# Shaping a minibinder for a Microvirga cold-shock protein

The target was a cold-shock protein from Microvirga.

Target sequence: MPHAFQVGQLVRATGKFSDRTGQDGVYEVVRLLPPDTDGVPKYRIRSQALGQERVVNQPEIAKGPQG

Starting binder: HEEVSESAVDEMLNAFQNTIRKKGLPVVELSRKDAREIHRQVAKFAREQQEKGEEDWDKQYDATVNFMLKLLKKLIASQ

A model of the two together, with the target as the first chain:
């Protein structure tokens, strides 16, 4: 399954990931990562508000606001 | 470029308002200058946590939010 989002693209958290941020957190994709054995594309993303980076699976994010 | 910087400031202001509301703190009006400075310090703190090798997102998030709260309380006390 190819990556649906590109480096530099803004995305937002969905599901349980959004519960952690306590709001509609906006992140920037900073790196595309290869999927694990499950074949799901992964990303390293950076919080716009806090500057934190983390690794997420593609279903945990959706297209965010465009600037 | 200012467009990118302004977007980060907007996201930081939203996070401040949410934190203030959750903690029951008084409404605080932040100038964009103050918001930029707090964002810069919070982002630097978050980067330093990752450089230390902390990989537990929940711990990093909690520590970063607590640091942000410390800066907010300091700003409120200075007003």
């Amino acid at each position: 399954m190819p990556h649906a989002f590109q480096v530099g693209q803004l995305v937002r958290a969905t599901g349980k990931f959004s519960d952690r941020t306590g709001q509609d957190g906006v992140y920037e994709v900073v790196r595309l990562l290869p999927p694990d054995t499950d074949g799901v594309p992964k990303y390293r993303i950076r919080s716009q508000a806090l500057g934190q980076e983390r690794v997420v699976n593609q279903p945990e994010i959706a297209k965010g606001p465009q600037g | 470029h200012e467009e990118v910087s302004e977007s980060a400031v907007d996201e930081m202001l939203n996070a401040f308002q949410n934190t203030i509301r959750k903690k029951g703190l008084p409404v605080v009006e932040l100038s964009r200058k103050d918001a930029r400075e707090i964002h810069r310090q919070v982002a630097k703190f978050a980067r330093e946590q990752q450089e230390k090798g902390e990989e537990d997102w929940d711990k990093q998030y909690d520590a970063t939010v607590n640091f942000m709260l410390k800066l907010l309380k300091k700003l409120i006390a200075s007003q």

Every structure here was predicted, and every verdict on binding was computed from those modelled interfaces rather than measured.

## 1. p.Glu11Lys

The first mutant, p.Glu11Lys, ranked worse than the starting design, which stayed the incumbent. The replacement turned a negative charge on the binder's first helix positive. Neither design could be placed reliably on the target, so contacts offered no explanation.

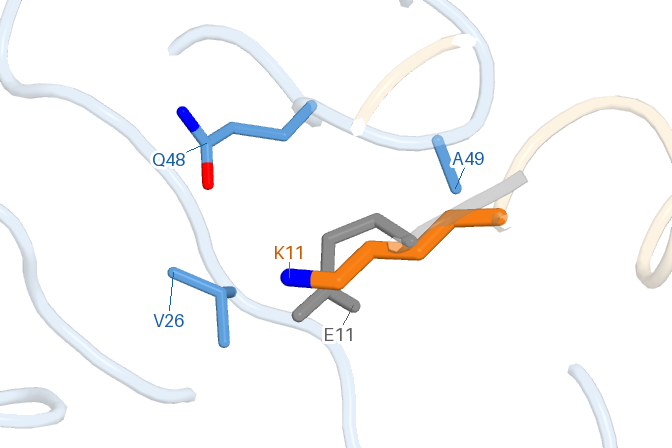
The p.Glu11Lys replacement, with the old side chain in gray, the new in orange, and target Val26, Gln48 and Ala49 in blue. Here and below, any dashes link polar atoms that lie close in one sampled model; only those that persist from model to model count as bonds in the text.

## 2. p.Glu11Leu/p.Asp58Gln/p.Thr64Ser/p.Val65Lys

Combining p.Glu11Leu/p.Asp58Gln/p.Thr64Ser/p.Val65Lys left the ranking essentially unchanged. The first and third helices each lost an acid, and the third also gained a lysine and a smaller hydroxyl side chain. The binding arrangement remained uncertain, and none of these replacements was kept.

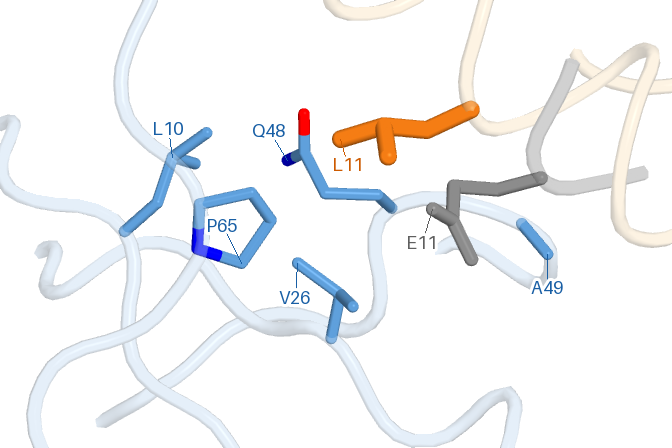
The p.Glu11Leu replacement with target Leu10, Val26, Gln48 and Ala49.

## 3. p.Ala8Gln

With p.Ala8Gln, the binder was predicted to bind far more tightly. It now had a credible position on the target, with Gln8 in its first helix lying against target loop residue Gln48 and hydrogen-bonding to that residue's backbone. Glutamine's reach and amide group, which alanine lacks, probably helped settle the arrangement. This mutant became the incumbent.

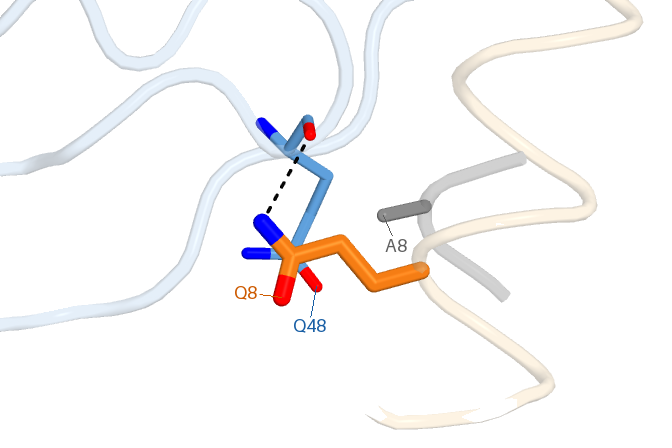
The p.Ala8Gln replacement beside target Gln48.

## 4. p.His39Phe

The p.His39Phe mutant ranked far worse and was discarded. In the incumbent, His39 on the second helix formed a hydrogen bond with the backbone of target Ala49. Phenylalanine offers a ring without polar nitrogens, which may be why the complex lost its well-defined arrangement.

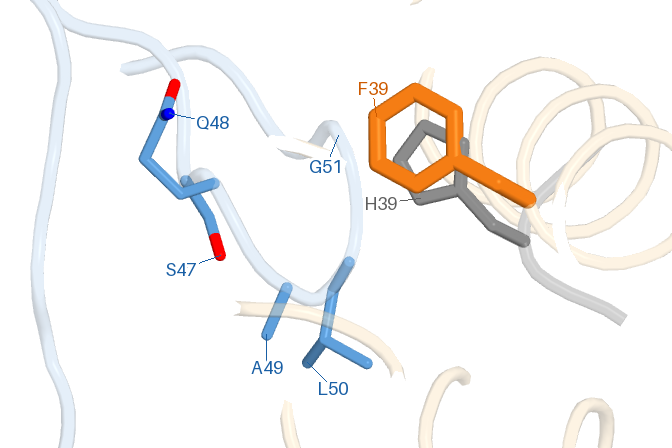
The p.His39Phe replacement with target residues Ser47 through Gly51.

## 5. p.Ala15Met

Predicted binding held about level with p.Ala15Met, so the incumbent stayed. Ala15 in the binder's first helix had only grazed target Ala49, whereas methionine rested against both Ala49 and Leu50. A longer nonpolar side chain suited that patch chemically, but the added contact brought no clear benefit.

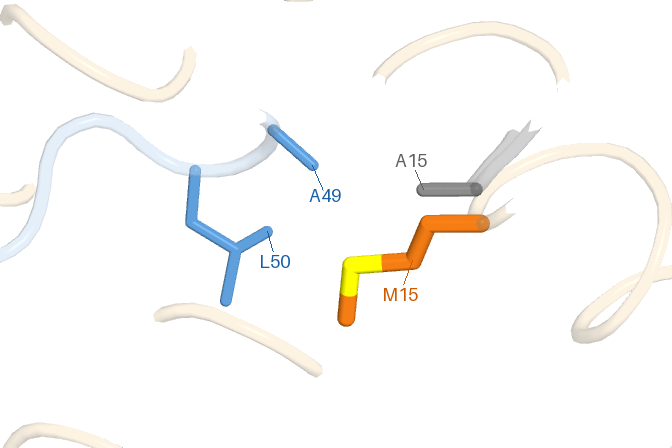
The p.Ala15Met replacement near target Ala49 and Leu50.

## 6. p.Phe16Trp

Much weaker binding was predicted for p.Phe16Trp, and it was dropped. Phe16, also in the binder's first helix, had made only marginal contact with target Ala49. With tryptophan, no dependable placement emerged, perhaps because the larger ring crowded the binder's own helices or the target loop.

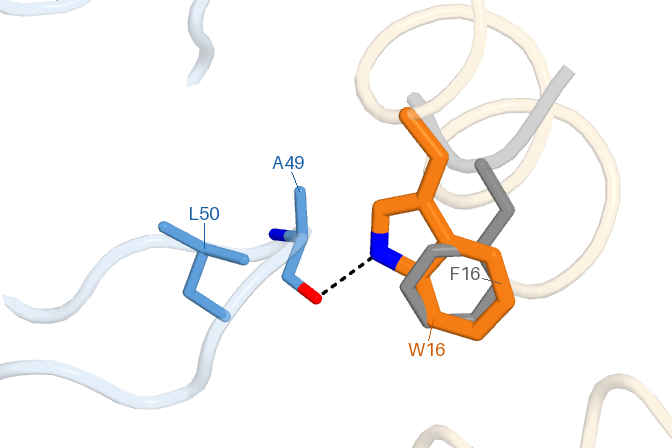
The p.Phe16Trp replacement with target Ala49 and Leu50.

## 7. p.Asp58Thr

The p.Asp58Thr replacement ranked worse and was not kept. Asp58 on the binder's third helix had formed salt bridges with target Arg20 and Arg54, and its backbone hydrogen-bonded to Arg20. Neutral threonine merely brushed Arg20, suggesting that these arginines favored an acidic partner. Binder Asp62 also lost its salt bridge to Arg20, and binder Gln8 its hydrogen bond to target Gln48.

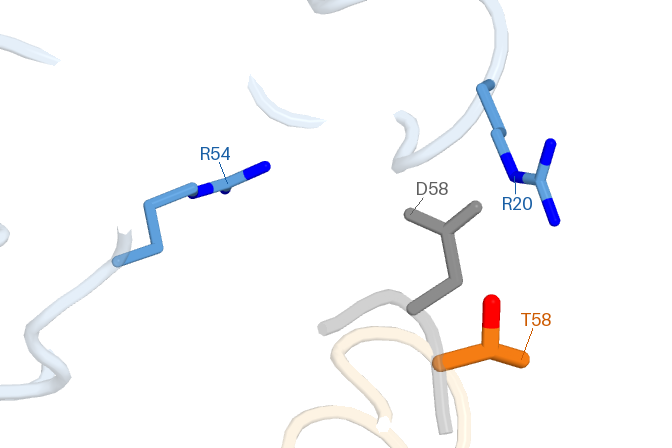
The p.Asp58Thr replacement with target Arg20 and Arg54.

## 8. p.Phe16Leu

The p.Phe16Leu mutant was predicted to bind more tightly and became the incumbent. Leucine gave up phenylalanine's faint touch on target Ala49 and made no lasting contact itself. Elsewhere, binder Ser7 gained a hydrogen bond to target Gln48 as Gln8 lost its own, while binder Glu11 and Gln50 settled against target Ala49 and Glu53, respectively. Taken with the tryptophan result, this suggested that less bulk at position 16 let the helices seat better.

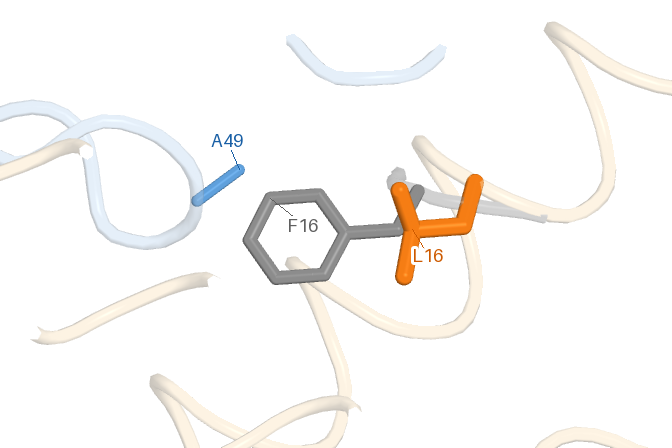
The p.Phe16Leu replacement with target Ala49.

## 9. p.Glu11Lys/p.Gln50Arg/p.Asp58Thr/p.Thr64Asp

Together, p.Glu11Lys/p.Gln50Arg/p.Asp58Thr/p.Thr64Asp ranked far worse, and the incumbent stood. Binder Glu11 had lain against target Val26, Gln48 and Ala49, and binder Gln50 had hydrogen-bonded to the backbone of target Glu53. On the third helix, Asp58 had paired with target Arg20, and Thr64 had touched target Leu50. The mutant had no trustworthy placement. Putting a charge beside leucine may have hurt, as may the two replacements that had already ranked worse alone, but their effects could not be separated.

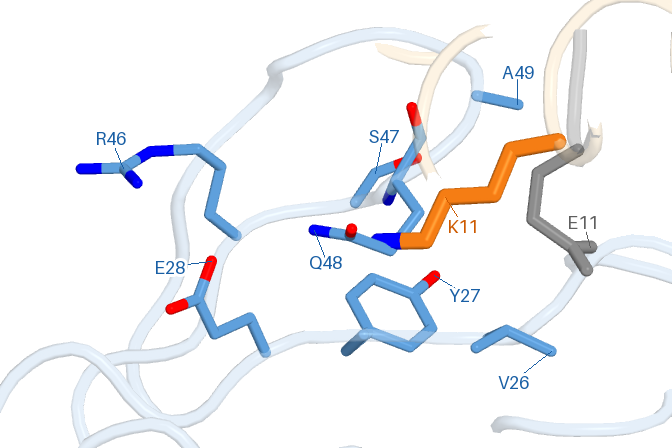
The p.Glu11Lys replacement, with the mutant laid onto the earlier design's pose, near target Val26, Glu28, Arg46, Gln48 and Ala49.

## 10. p.Ser7Ala

The ranking hardly moved with p.Ser7Ala, and serine was retained. Without its hydroxyl, this first-helix residue lost the hydrogen bond to target Gln48 and kept only a glancing contact. That bond therefore appeared dispensable.

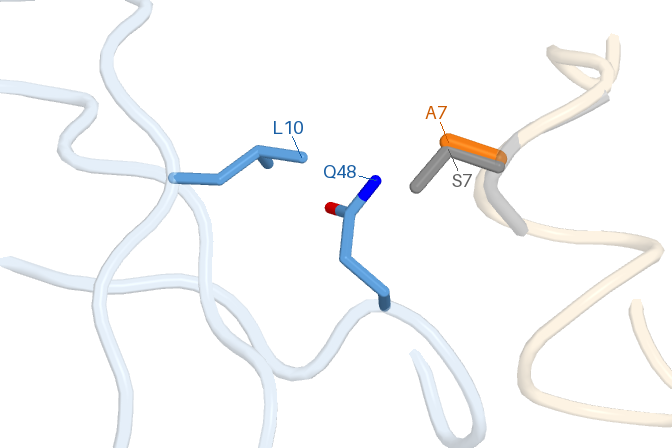
The p.Ser7Ala replacement with target Leu10 and Gln48.

## 11. p.Trp57Glu

Tighter binding was predicted for p.Trp57Glu, making it the incumbent. Trp57 on the binder's third helix had leaned on target Phe17, Arg20, Gln52 and Arg54 and hydrogen-bonded to Gln52. Glutamate stayed against Arg54, bonded to Gln52 through its own backbone, and added a hydrogen bond to the backbone of target Val55.

Binder Asp58 also regained its salt bridge to target Arg54, although binder Gln50 let go of target Glu53. Better polar pairing along this target strand plausibly outweighed the loss of the large ring.

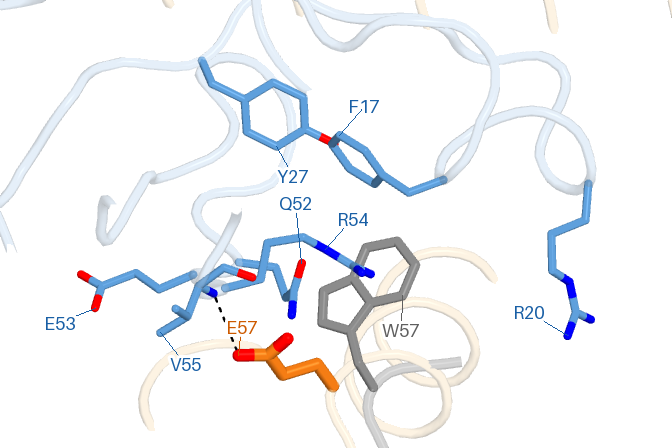
The p.Trp57Glu replacement with target Phe17, Arg20, Gln52, Arg54 and Val55.

## 12. p.Ala15Leu/p.Val27Pro/p.Glu37Arg/p.Glu57Phe

The mutant carrying p.Ala15Leu/p.Val27Pro/p.Glu37Arg/p.Glu57Phe ranked better, and all four replacements were carried forward. Binder Leu15 reached beyond alanine to cover target Ala49 and Leu50. Binder Phe57 kept the backbone hydrogen bond to target Gln52 and, giving up glutamate's bond to Val55, lay along target Glu53, Arg54 and Val55. Binder positions 27, in a loop, and 37, in the second helix, had no persistent target contact before or after.

Meanwhile, binder Gln50 returned to target Glu53, and binder Asp58 and Tyr61 engaged target Gln23. Tyr61 left target Thr21, and binder Asp62 lost its salt bridge to target Arg20. Broader nonpolar contact may have helped, but no single replacement could take the credit.

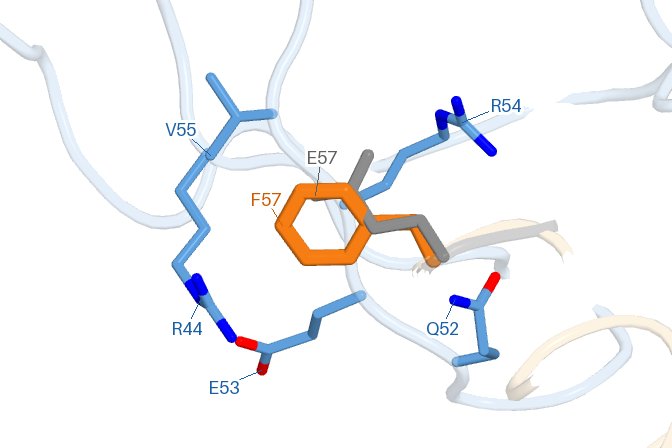
The p.Glu57Phe replacement with target Arg44 and Gln52 through Val55.

## 13. p.Ala46Gln

The p.Ala46Gln mutant was predicted to bind more weakly and was set aside. Ala46 on the binder's second helix had sat against target Gln52, and glutamine touched target Gly51 as well. New contacts appeared with target Ser18, Gly22 and Asp24, but binder Ser7, Gln8 and His39 all lost interactions with target Gln48. The longer side chain seemed to shift the binder away from that loop residue.

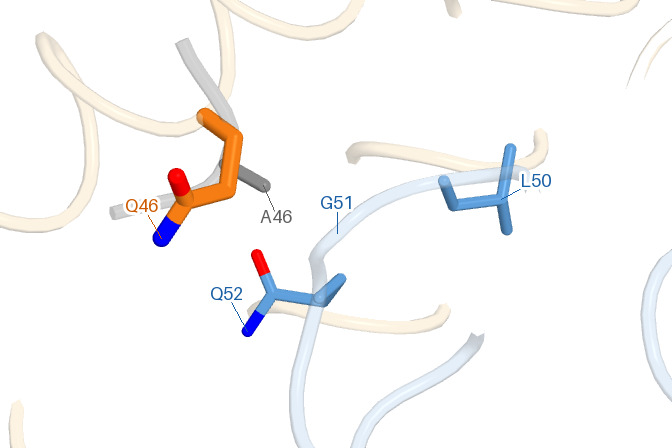
The p.Ala46Gln replacement near target Leu50, Gly51 and Gln52.

## 14. p.Met12Tyr

Introducing p.Met12Tyr made the design rank far worse, so methionine stayed. Met12 in the binder's first helix had only skimmed target Ala49 and Leu50, yet the mutant could not be positioned with confidence. A rigid ring with a polar tip may have fitted poorly where a flexible, nonpolar chain had been.

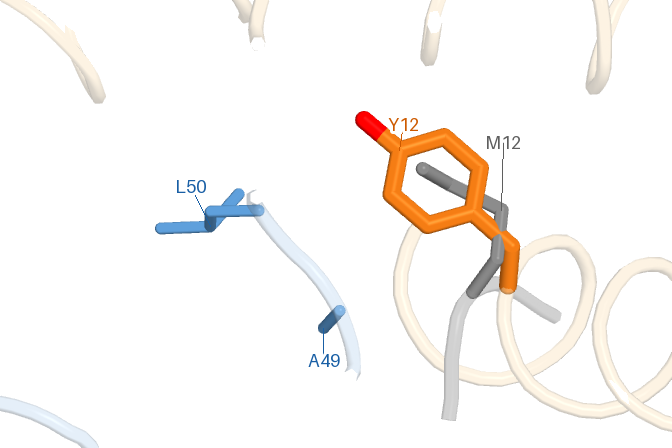
The p.Met12Tyr replacement with target Ala49 and Leu50.

## 15. p.Tyr61Val

Predicted binding fell sharply with p.Tyr61Val, which was rejected. Tyr61 on the binder's third helix had spanned target Gln23, Leu50 and Gln52, while short, branched valine scarcely reached target Arg20 and Gln52. Binder Phe57 also lost its hydrogen bond to Gln52 and its contacts with target Glu53 and Val55. Gains elsewhere did not compensate, suggesting that the tyrosine ring helped hold this stretch of helix in place.

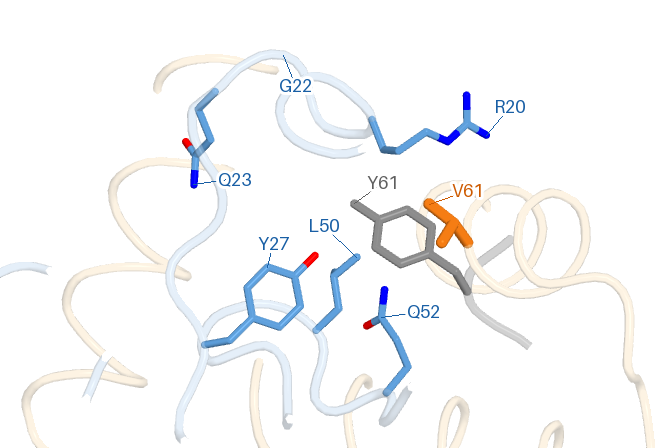
The p.Tyr61Val replacement with target Arg20, Gln23, Leu50 and Gln52.

## 16. p.Asp58Leu

The p.Asp58Leu mutant ranked worse, leaving the incumbent in place. Binder Asp58 had made a hydrogen bond to target Gln23 and a salt bridge to target Arg54. Leucine, capable of neither, rested on target Arg20 instead, and neighboring binder Phe57 slipped off target Glu53 and Val55. As with threonine, losing the carboxylate was the likely cost.

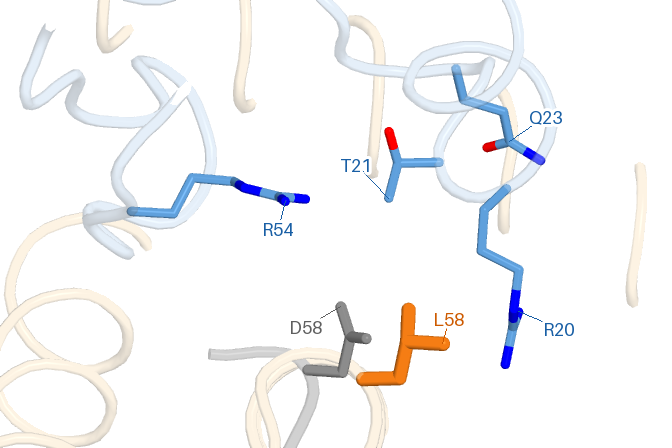
The p.Asp58Leu replacement with target Arg20, Thr21, Gln23 and Arg54.

## 17. p.Met68Gln

With p.Met68Gln, the binder was predicted to bind far more weakly, and the replacement was not adopted. Glutamine on the third helix made fuller contact with target Leu50 than methionine had. However, binder Ser7 and His39 lost their hydrogen bonds to target Gln48, and binder Phe57 lost its bond to target Gln52, even as other contacts formed. A polar amide in this nonpolar spot may have disturbed how the helices sat.

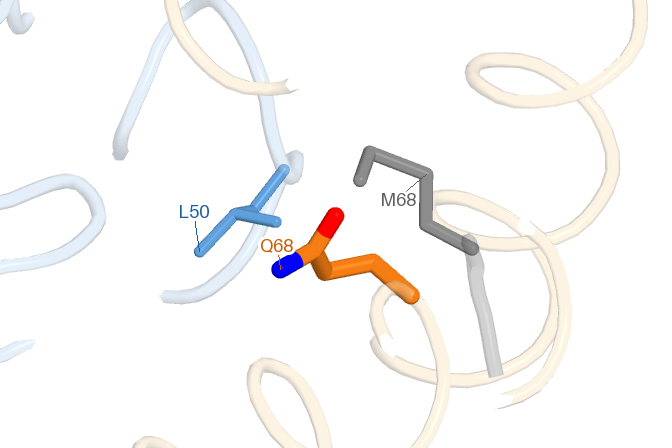
The p.Met68Gln replacement beside target Leu50.

## The final design and what this target wants

The best design was mutant 12, which ranked far better than the start and had a confidently predicted interface. Relative to the starting sequence, it carried p.Ala8Gln/p.Ala15Leu/p.Phe16Leu/p.Val27Pro/p.Glu37Arg/p.Trp57Phe.

Final binder: HEEVSESQVDEMLNLLQNTIRKKGLPPVELSRKDARRIHRQVAKFAREQQEKGEEDFDKQYDATVNFMLKLLKKLIASQ

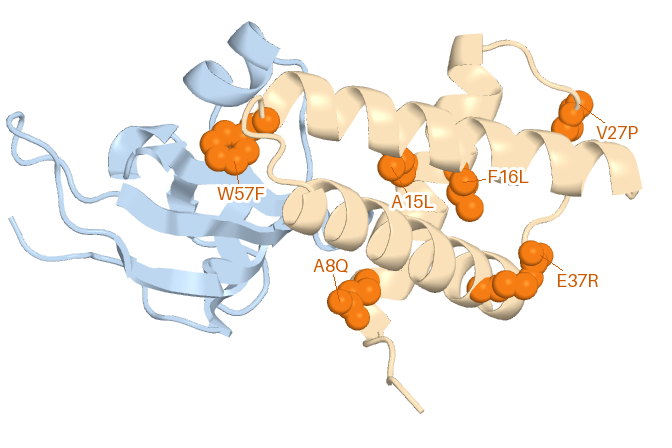
The final complex, with the target in pale blue, the binder in pale orange, and side chains that differ from the start as orange spheres.

The predictions favored a binder that held the target's Gln48 to Leu50 loop and the following strand through Val55. At the loop, that meant polar binder side chains: Gln8 against target Gln48, His39 bonding to the loop's backbone, and Glu11 reaching across to the backbone of target Val26. Binder Leu15, Val42, Tyr61 and Thr64 supplied nonpolar surface around target Leu50.

Along the strand, the favored binder had a small residue at 46, a hydrogen-bonding glutamine at 50, an acid at 58 facing the target's arginines, and an aromatic ring at 61. At 57, glutamate outranked tryptophan, while phenylalanine was supported only as part of a combination.

The predictions argued against extra bulk at binder positions 12, 16 and 46, lysine at 11, a purely nonpolar ring at 39, removing the charge at 58, shrinking 61, or putting a polar amide at 68. Residues with little direct target contact still mattered, and a new local contact was a poor trade when established hydrogen bonds were lost with it.